# Changing a nanobody against a molybdopterin synthase subunit

The target is the bacterial molybdopterin synthase sulfur carrier subunit.

Target sequence: MIAVRFFASLRDAVGTAGLDLGSSRMPADLDGLLCVLRERLDGEAYAAITGASVRIAVNQTLVEGNAALTAGDEVAFLPPVSGG

Starting nanobody, numbered sequentially along its chain: QVQLQESGGGLVQAGGSLRLSCAASGSISSINVMGWYRQAPGKQRELLASIDDKDFEIYADSVKDRFTISRDNAKNTVYLQINSLKPEDTAVYYCNSRDPRSRDDEDNYWGQGTQVTVSS

Predicted structure:
């Protein structure tokens, strides 16, 4: 299972604070996770979480690029922190 | 063109269960991902669960232990088992179908919705 969490304004944009991905076909990396989310979220929600200023953390550590994922990982989408 | 028909809603007491059904018809070869959403009055529509044509399920964290999505490909039908219902689960529940290869919002198909009302 991969747990996905959305913080602050991203919760409203997605309509939930989090999604849990079933264990049968977990994505192997962040690119795979984004493909799943693109398929499952509406266009406005997906655009919000993939905005240029949105940061991603895996197990509470900010990552860059295509990080690998394993069962039990938590992936957090963090909105921009700057005022604008 | 895809048509979706939800059924199985109704009035249920807190702690109860319902099984919602969504039958798909029309251009069913374009149906790859099916999902369940709900919308209570004055609230945003929220994604509850989604399943693809390989039975890969995702769940909203708030409902993952109480709701189960499943699919019967022979009947082109998706189900949502909703257990341990609470008054805050009161909403119209909508079935959704999307083609993951297409533009997101233009290739979304929605049913008319089925009302679930949970009394205390």

Every structure and outcome here is a model's prediction, not an experimental result.

## p.Val33Trp/p.Asp52Arg/p.Phe56Val/p.Asp104Phe

Q: Binder Val33 (CDR1) packs against target Arg40, Asp52 (CDR2) salt-bridges it, and Phe56 (CDR2) lies against target Leu21, Gly22, Arg25 and Val36. Binder Asp104 (CDR3) has no steady partner. What is the predicted verdict?

A: Unfavorable: weaker binding. Binder Trp33 still meets target Arg40, but Arg52 loses the salt bridge and approaches target Arg25, while Val56 gives up the ring's packing. Charge repulsion and lost packing probably both hurt.

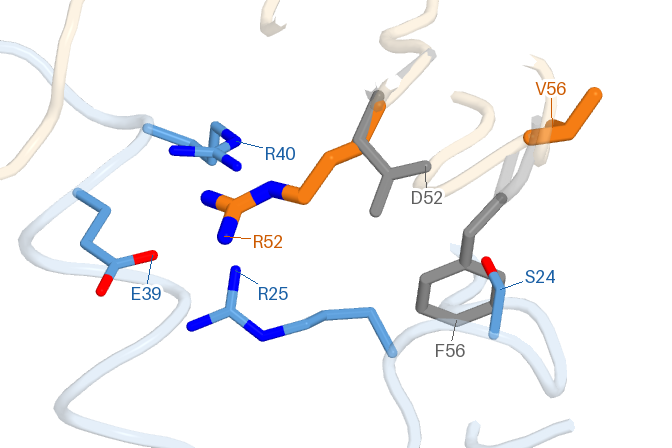
Changes p.Phe56Val/p.Asp52Arg near target Ser24, Arg25, Glu39 and Arg40, with the old binder overlaid on the new pose (old side chains gray, new orange, target blue). Dashes in these pictures mark polar contacts in a single prediction; only those that persist from model to model count as bonds in the text.

## p.Lys54Asn/p.Asp105Asn/p.Asn108Ser

Q: Binder Lys54 (CDR2) contacts target Arg25. In CDR3, Asp105 hydrogen-bonds to target Gly43, and Asn108 grazes target Asp42. Is this mutant predicted to bind more tightly than the working design?

A: No, about as tightly. Binder Asn54 still packs against target Arg25, while the CDR3 contacts fade, suggesting they contribute little.

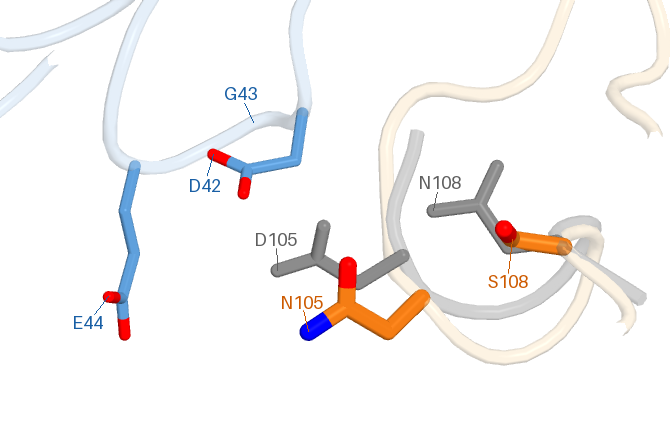
Changes p.Asp105Asn/p.Asn108Ser near target Asp42, Gly43 and Glu44.

## p.Phe56Lys/p.Ile58His

Q: Binder Phe56 covers target Leu21 and Val36, and Ile58 (CDR2) packs against target Leu19, Leu21 and Arg40. Would these changes improve the binder?

A: Probably not; it looks far worse, with no reliable pose. Polar side chains likely suit this greasy, arginine-flanked patch poorly.

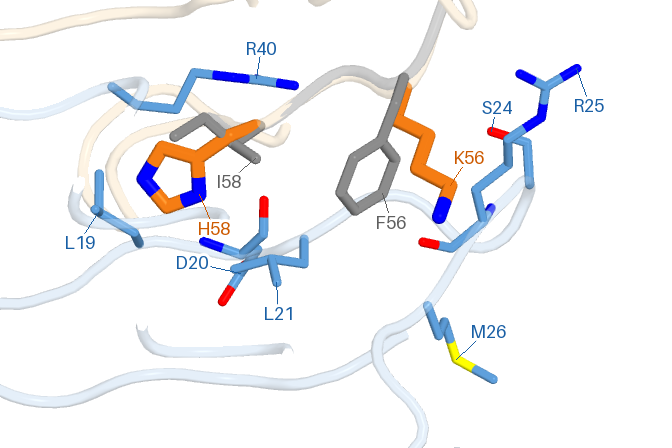
Changes p.Phe56Lys/p.Ile58His on the earlier pose, near target Leu19, Leu21, Arg25 and Arg40.

## p.Arg98His/p.Pro100Tyr/p.Asp104Ser

Q: In binder CDR3, Arg98 hydrogen-bonds to the backbone of target Glu39 and Leu41, Pro100 rests on Glu39, and Asp104 is free. How does the mutant compare in predicted binding?

A: Far behind the working design, without a convincing complex. Histidine may lack the needed reach, or tyrosine may fit badly.

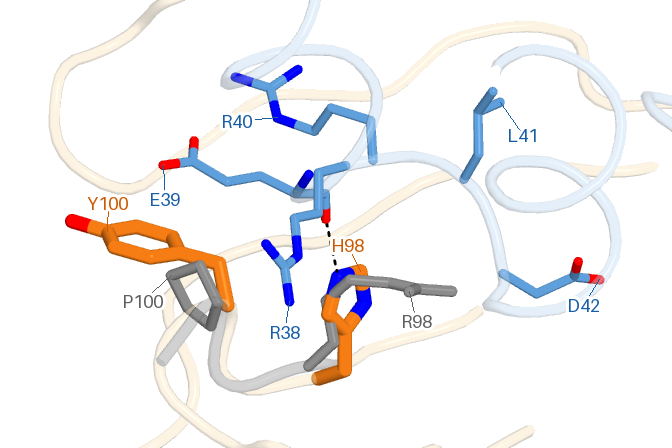
Changes p.Arg98His/p.Pro100Tyr near target Arg38 through Asp42.

## p.Ser50Val/p.Glu57Asp/p.Tyr59Thr

Q: In binder CDR2, Ser50 hydrogen-bonds to target Arg40, while Glu57 and Tyr59 pair backbones with target Gly22 and Asp20. What is the predicted verdict?

A: Unfavorable: weaker binding. The backbone pairing survives, but the pose shifts and binder Asp61 loses its salt bridge to target Arg5. Binder Val50 merely packs against Arg40, so the missing hydroxyl may matter.

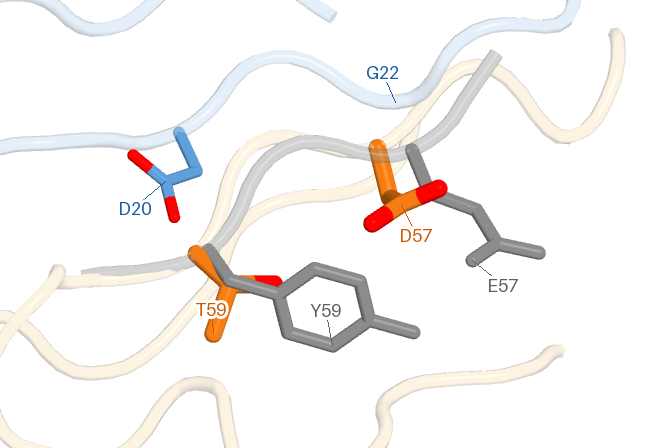
Changes p.Glu57Asp/p.Tyr59Thr near target Asp20 and Gly22.

## p.Phe56Tyr/p.Tyr59Phe/p.Arg98Lys/p.Pro100Phe

Q: Binder Phe56 covers the patch around target Val36, Tyr59 pairs with target Asp20, and Arg98 and Pro100 contact target Glu39. Is tighter binding predicted?

A: Yes, and this becomes the working design. Binder Tyr56 adds a hydrogen bond to the backbone of target Gly22 and packs against Met26, plausibly explaining the gain, though no change is tested alone. Binder Phe59 and Phe100 keep their predecessors' contacts, while Lys98 loses the backbone hydrogen bonds.

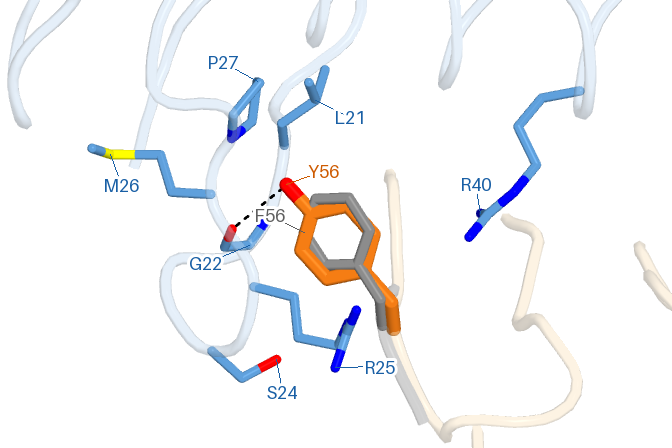
Change p.Phe56Tyr near target Gly22, Arg25, Met26 and Arg40.

## p.Ile58Val/p.Phe59Leu

Q: Binder Ile58 packs against target Leu19, Leu21 and Arg40, and Phe59 pairs with target Asp20. Would these changes improve the binder?

A: Probably, yes, and both carry forward. The smaller hydrophobic residues keep the same partners, while binder Gln44 loses a hydrogen bond to target Asp12. The contacts do not explain the gain.

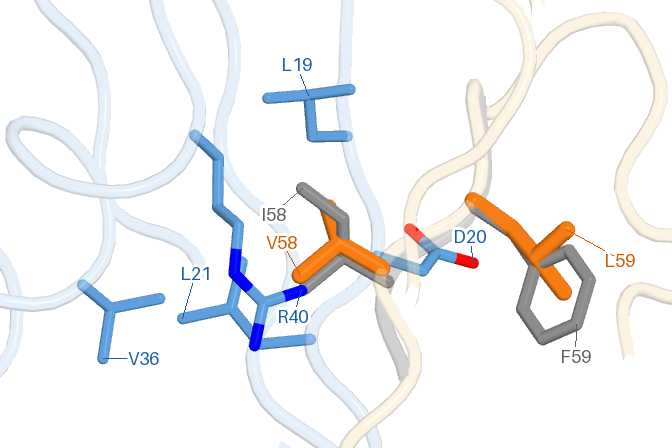
Changes p.Ile58Val/p.Phe59Leu near target Leu19, Asp20, Leu21 and Arg40.

## p.Val33Asp/p.Glu57Lys/p.Asp105Asn

Q: Binder Val33 touches target Arg40, Glu57 pairs with target Gly22, and Asp105 now lacks a steady partner. Where does predicted binding stand against the working design?

A: Far behind. The nanobody docks differently, with Asp33 against target Phe7 and Ala8 and Lys57 grazing target Gln60. The altered charges may disfavor the original site.

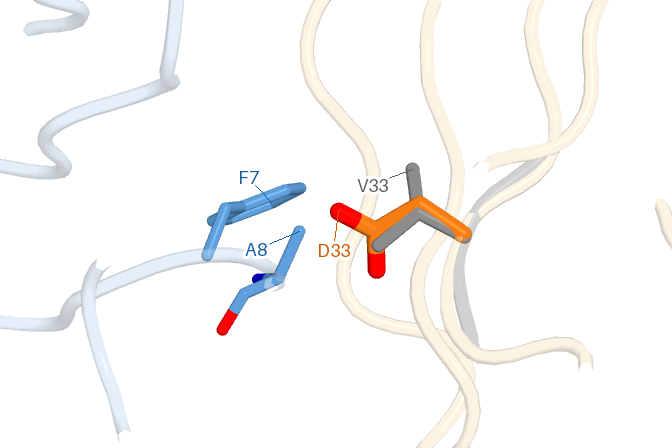
Change p.Val33Asp near target Phe7 and Ala8, with the old binder overlaid on the new pose.

## p.Asp52Ser/p.Lys54Tyr/p.Glu57Asp/p.Phe100Leu

Q: Binder Asp52 now salt-bridges target Arg25 and Arg40. Binder Lys54, Glu57 and Phe100 meet target Arg25, Gly22 and Glu39, respectively. What is the predicted verdict?

A: Unfavorable: much weaker binding, and no dependable pose. Removing the negative charge between the arginines is a likely contributor.

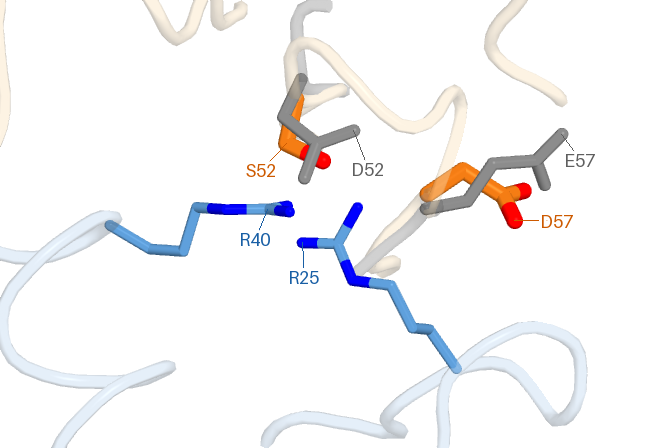
Changes p.Asp52Ser/p.Glu57Asp on the earlier pose, near target Arg25 and Arg40.

## p.Val33Thr/p.Asp52Gly/p.Phe100Leu

Q: Binder Val33 and Asp52 engage target Arg40, and Phe100 rests on target Glu39. Is tighter binding predicted?

A: No, far weaker, with the placement uncertain. Glycine cannot form salt bridges, which again points toward binder Asp52.

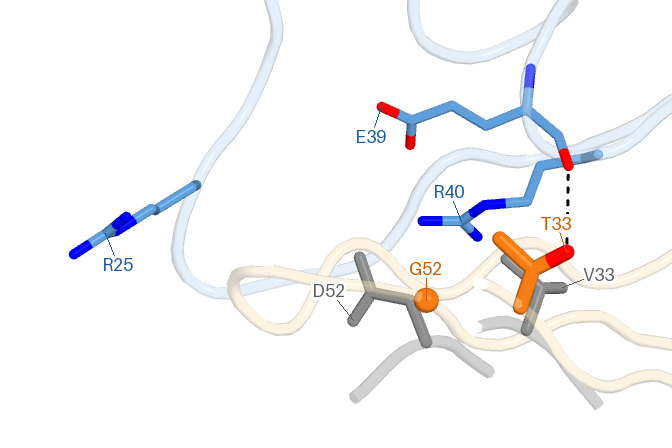
Changes p.Val33Thr/p.Asp52Gly near target Arg25, Glu39 and Arg40.

## p.Ser50Gln/p.Tyr56Val/p.Val58Trp/p.Phe100Tyr

Q: Binder Ser50 hydrogen-bonds to target Arg40, Tyr56 and Val58 cover target Leu21, and Phe100 touches target Glu39. Would these changes improve the binder?

A: Probably not; it looks far worse and finds no credible pose. Binder Gln50 and Trp58 may crowd the interface while Val56 underfills it.

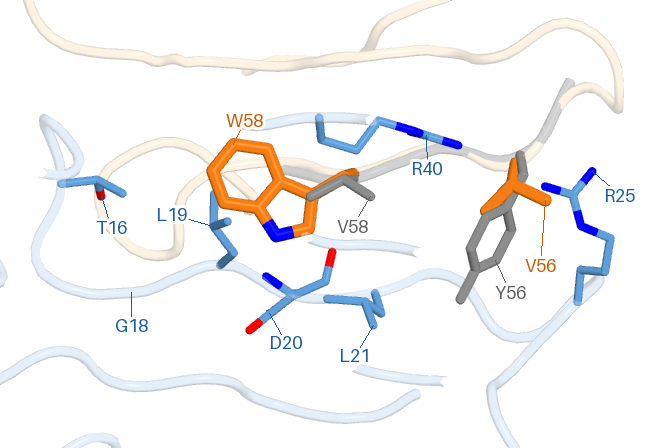
Changes p.Tyr56Val/p.Val58Trp on the earlier pose, near target Leu19, Leu21, Arg25 and Arg40.

## p.Asp55His/p.Tyr56Asp/p.Leu59Tyr

Q: Binder Asp55 (CDR2) grazes target Ser24, Tyr56 packs and hydrogen-bonds at target Gly22, and Leu59 pairs with target Asp20. How does predicted binding compare with the working design?

A: It falls far behind. Binder His55 and Tyr59 keep the old contacts. Binder Asp56 hydrogen-bonds to target Ser24 but abandons Leu21, Gly22 and Val36, probably a poor trade for the ring.

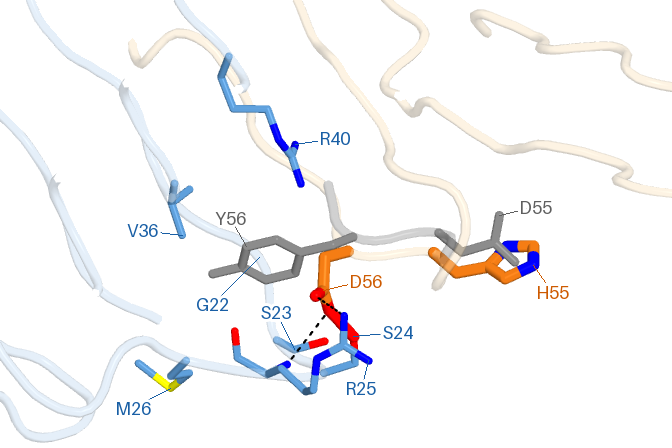
Changes p.Tyr56Asp/p.Asp55His near target Gly22, Ser24, Arg25 and Val36.

## p.Leu59Val/p.Phe100Leu/p.Asp105Gly

Q: Binder Leu59 pairs with target Asp20, Phe100 rests on target Glu39, and Asp105 is free. What is the predicted verdict?

A: Favorable: stronger binding, making this the working design. These positions keep their contacts, leaving the gain unexplained. Binder Leu100 is evidently tolerated, strengthening the suspicion that losing Asp52 hurt the earlier Leu100 mutants.

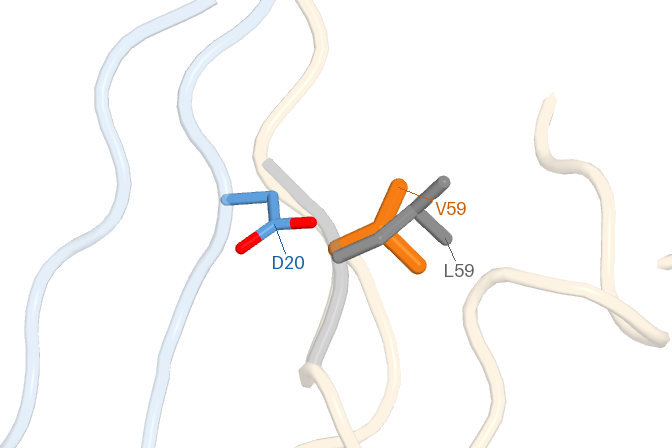
Change p.Leu59Val near target Asp20.

## p.Ser50Asp/p.Asp55Pro/p.Leu100Tyr

Q: Binder Ser50 hydrogen-bonds to target Arg40, Asp55 brushes target Ser24, and Leu100 touches target Glu39. Is tighter binding predicted?

A: No, much weaker, without a trustworthy pose. Aspartate could attract the arginine yet fit poorly, and proline may distort CDR2. Binder Tyr100 is also suspect, since every mutant carrying it fares badly.

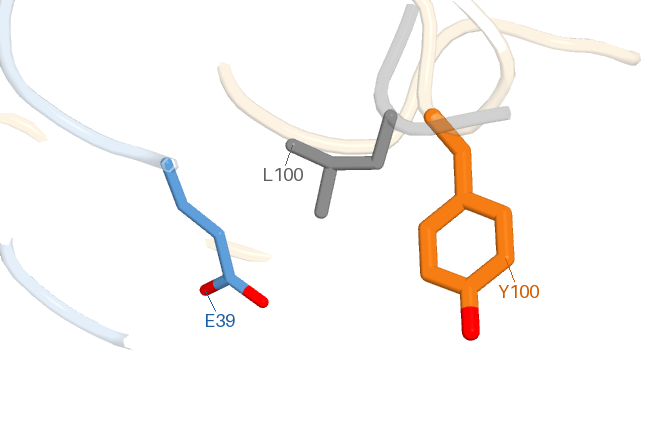
Change p.Leu100Tyr on the earlier pose, near target Glu39.

## p.Ser50Gly/p.Ile51Leu/p.Asp52Ser/p.Glu57Gln

Q: Binder Ser50 and Asp52 hold target Arg40, Ile51 grazes it, and Glu57 pairs with target Gly22. Would these changes improve the binder?

A: Probably not; it looks far worse, and no clear pose emerges. The arginine loses its hydroxyl and carboxylate partners together, a likely cause.

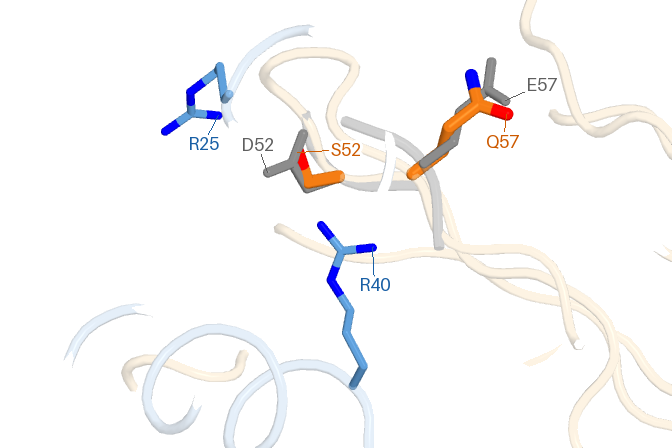
Changes p.Glu57Gln/p.Asp52Ser on the earlier pose, near target Arg25 and Arg40.

## p.Lys54His/p.Lys98Tyr

Q: Binder Lys54 packs against target Arg25, and Lys98 only skims target Glu39 and Leu41. How does predicted binding compare with the working design?

A: It lands far behind, with no reliable placement. Such light contacts hardly explain this, though rings may fit poorly where flexible lysines sit.

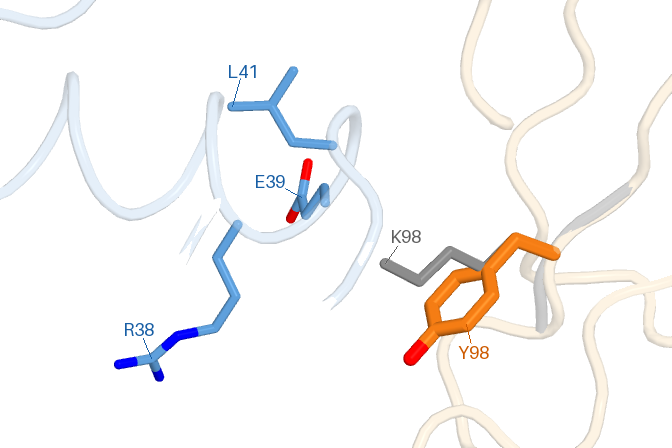
Change p.Lys98Tyr on the earlier pose, near target Arg38, Glu39 and Leu41.

## p.Asp52Glu/p.Asp55Ser/p.Tyr56Phe

Q: Binder Asp52 bridges target Arg25 and Arg40, Asp55 brushes target Ser24, and Tyr56 hydrogen-bonds to target Gly22. What is the predicted verdict?

A: Unfavorable: much weaker binding. Binder Glu52 keeps the salt bridges and Ser55 hydrogen-bonds to target Ser24, but Phe56 loses the bond to Gly22. Binder Leu47 and Lys54 also lose their packing. The missing hydroxyl and longer acid may both spoil the fit.

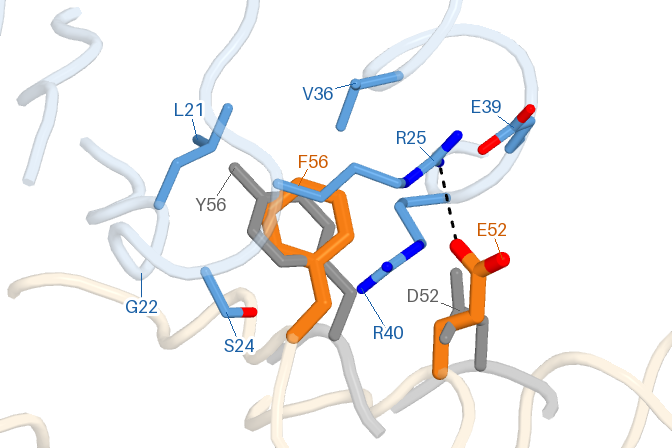
Changes p.Tyr56Phe/p.Asp52Glu near target Gly22, Ser24, Arg25 and Arg40.

## p.Ser50Ala/p.Ile51Trp/p.Val59Ile

Q: Binder Ser50 hydrogen-bonds to target Arg40, Ile51 grazes it, and Val59 pairs with target Asp20. Is tighter binding predicted?

A: No, far weaker, with the pose unresolved. Alanine lacks the hydroxyl, and tryptophan may disrupt the nanobody's own packing beneath CDR2.

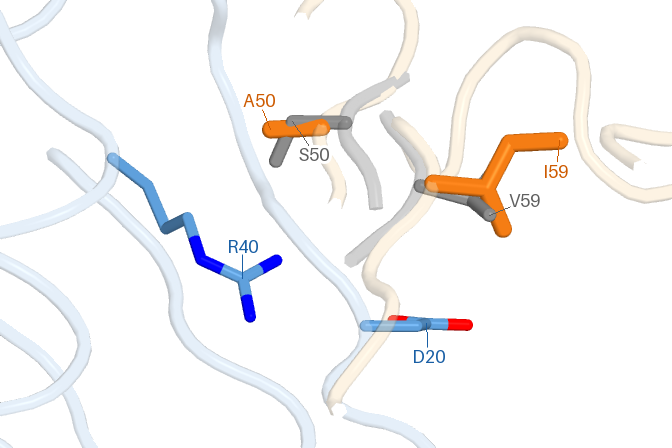
Changes p.Val59Ile/p.Ser50Ala on the earlier pose, near target Asp20 and Arg40.

## What this target wants

The best design carries p.Phe56Tyr/p.Ile58Val/p.Tyr59Val/p.Arg98Lys/p.Pro100Leu/p.Asp105Gly. It has a confidently modelled interface and is predicted to bind far better than the start.

Final sequence: QVQLQESGGGLVQAGGSLRLSCAASGSISSINVMGWYRQAPGKQRELLASIDDKDYEVVADSVKDRFTISRDNAKNTVYLQINSLKPEDTAVYYCNSKDLRSRDGEDNYWGQGTQVTVSS

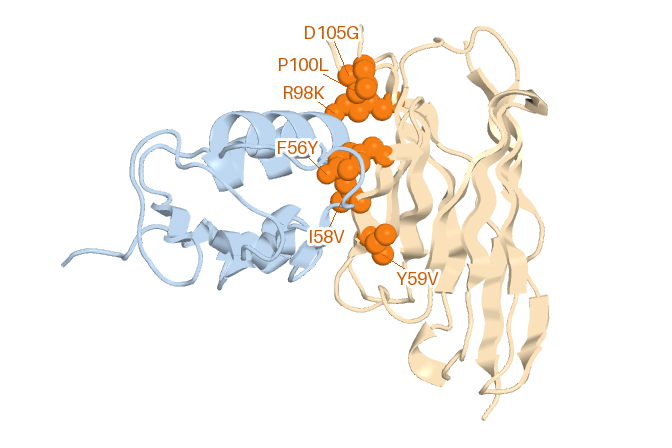
The final complex, with the target pale blue, the binder pale orange and changed side chains as orange spheres.

The predictions favor an interface carried by CDR2, although changes always come in groups, so individual roles are inferred. Target Arg40 is central. It suits binder Val33, a small hydroxyl at Ser50, and a short acid at Asp52 that also reaches target Arg25.

The patch around target Leu19, Leu21 and Val36 favors binder Tyr56, for its ring and hydrogen bond, beside a compact hydrophobic residue such as Val58. Binder positions 57 and 59 pair through their backbones, with glutamate and valine in the best design. Framework Asp61 and Lys64 add salt bridges to target Arg5 and Asp20. In CDR3, lysine at binder position 98 and leucine or phenylalanine at 100 are tolerated.

The predictions argue against replacing binder Ser50 or Asp52, removing the ring at 56, putting histidine or tryptophan at 58, and placing rings at 98 or tyrosine at 100.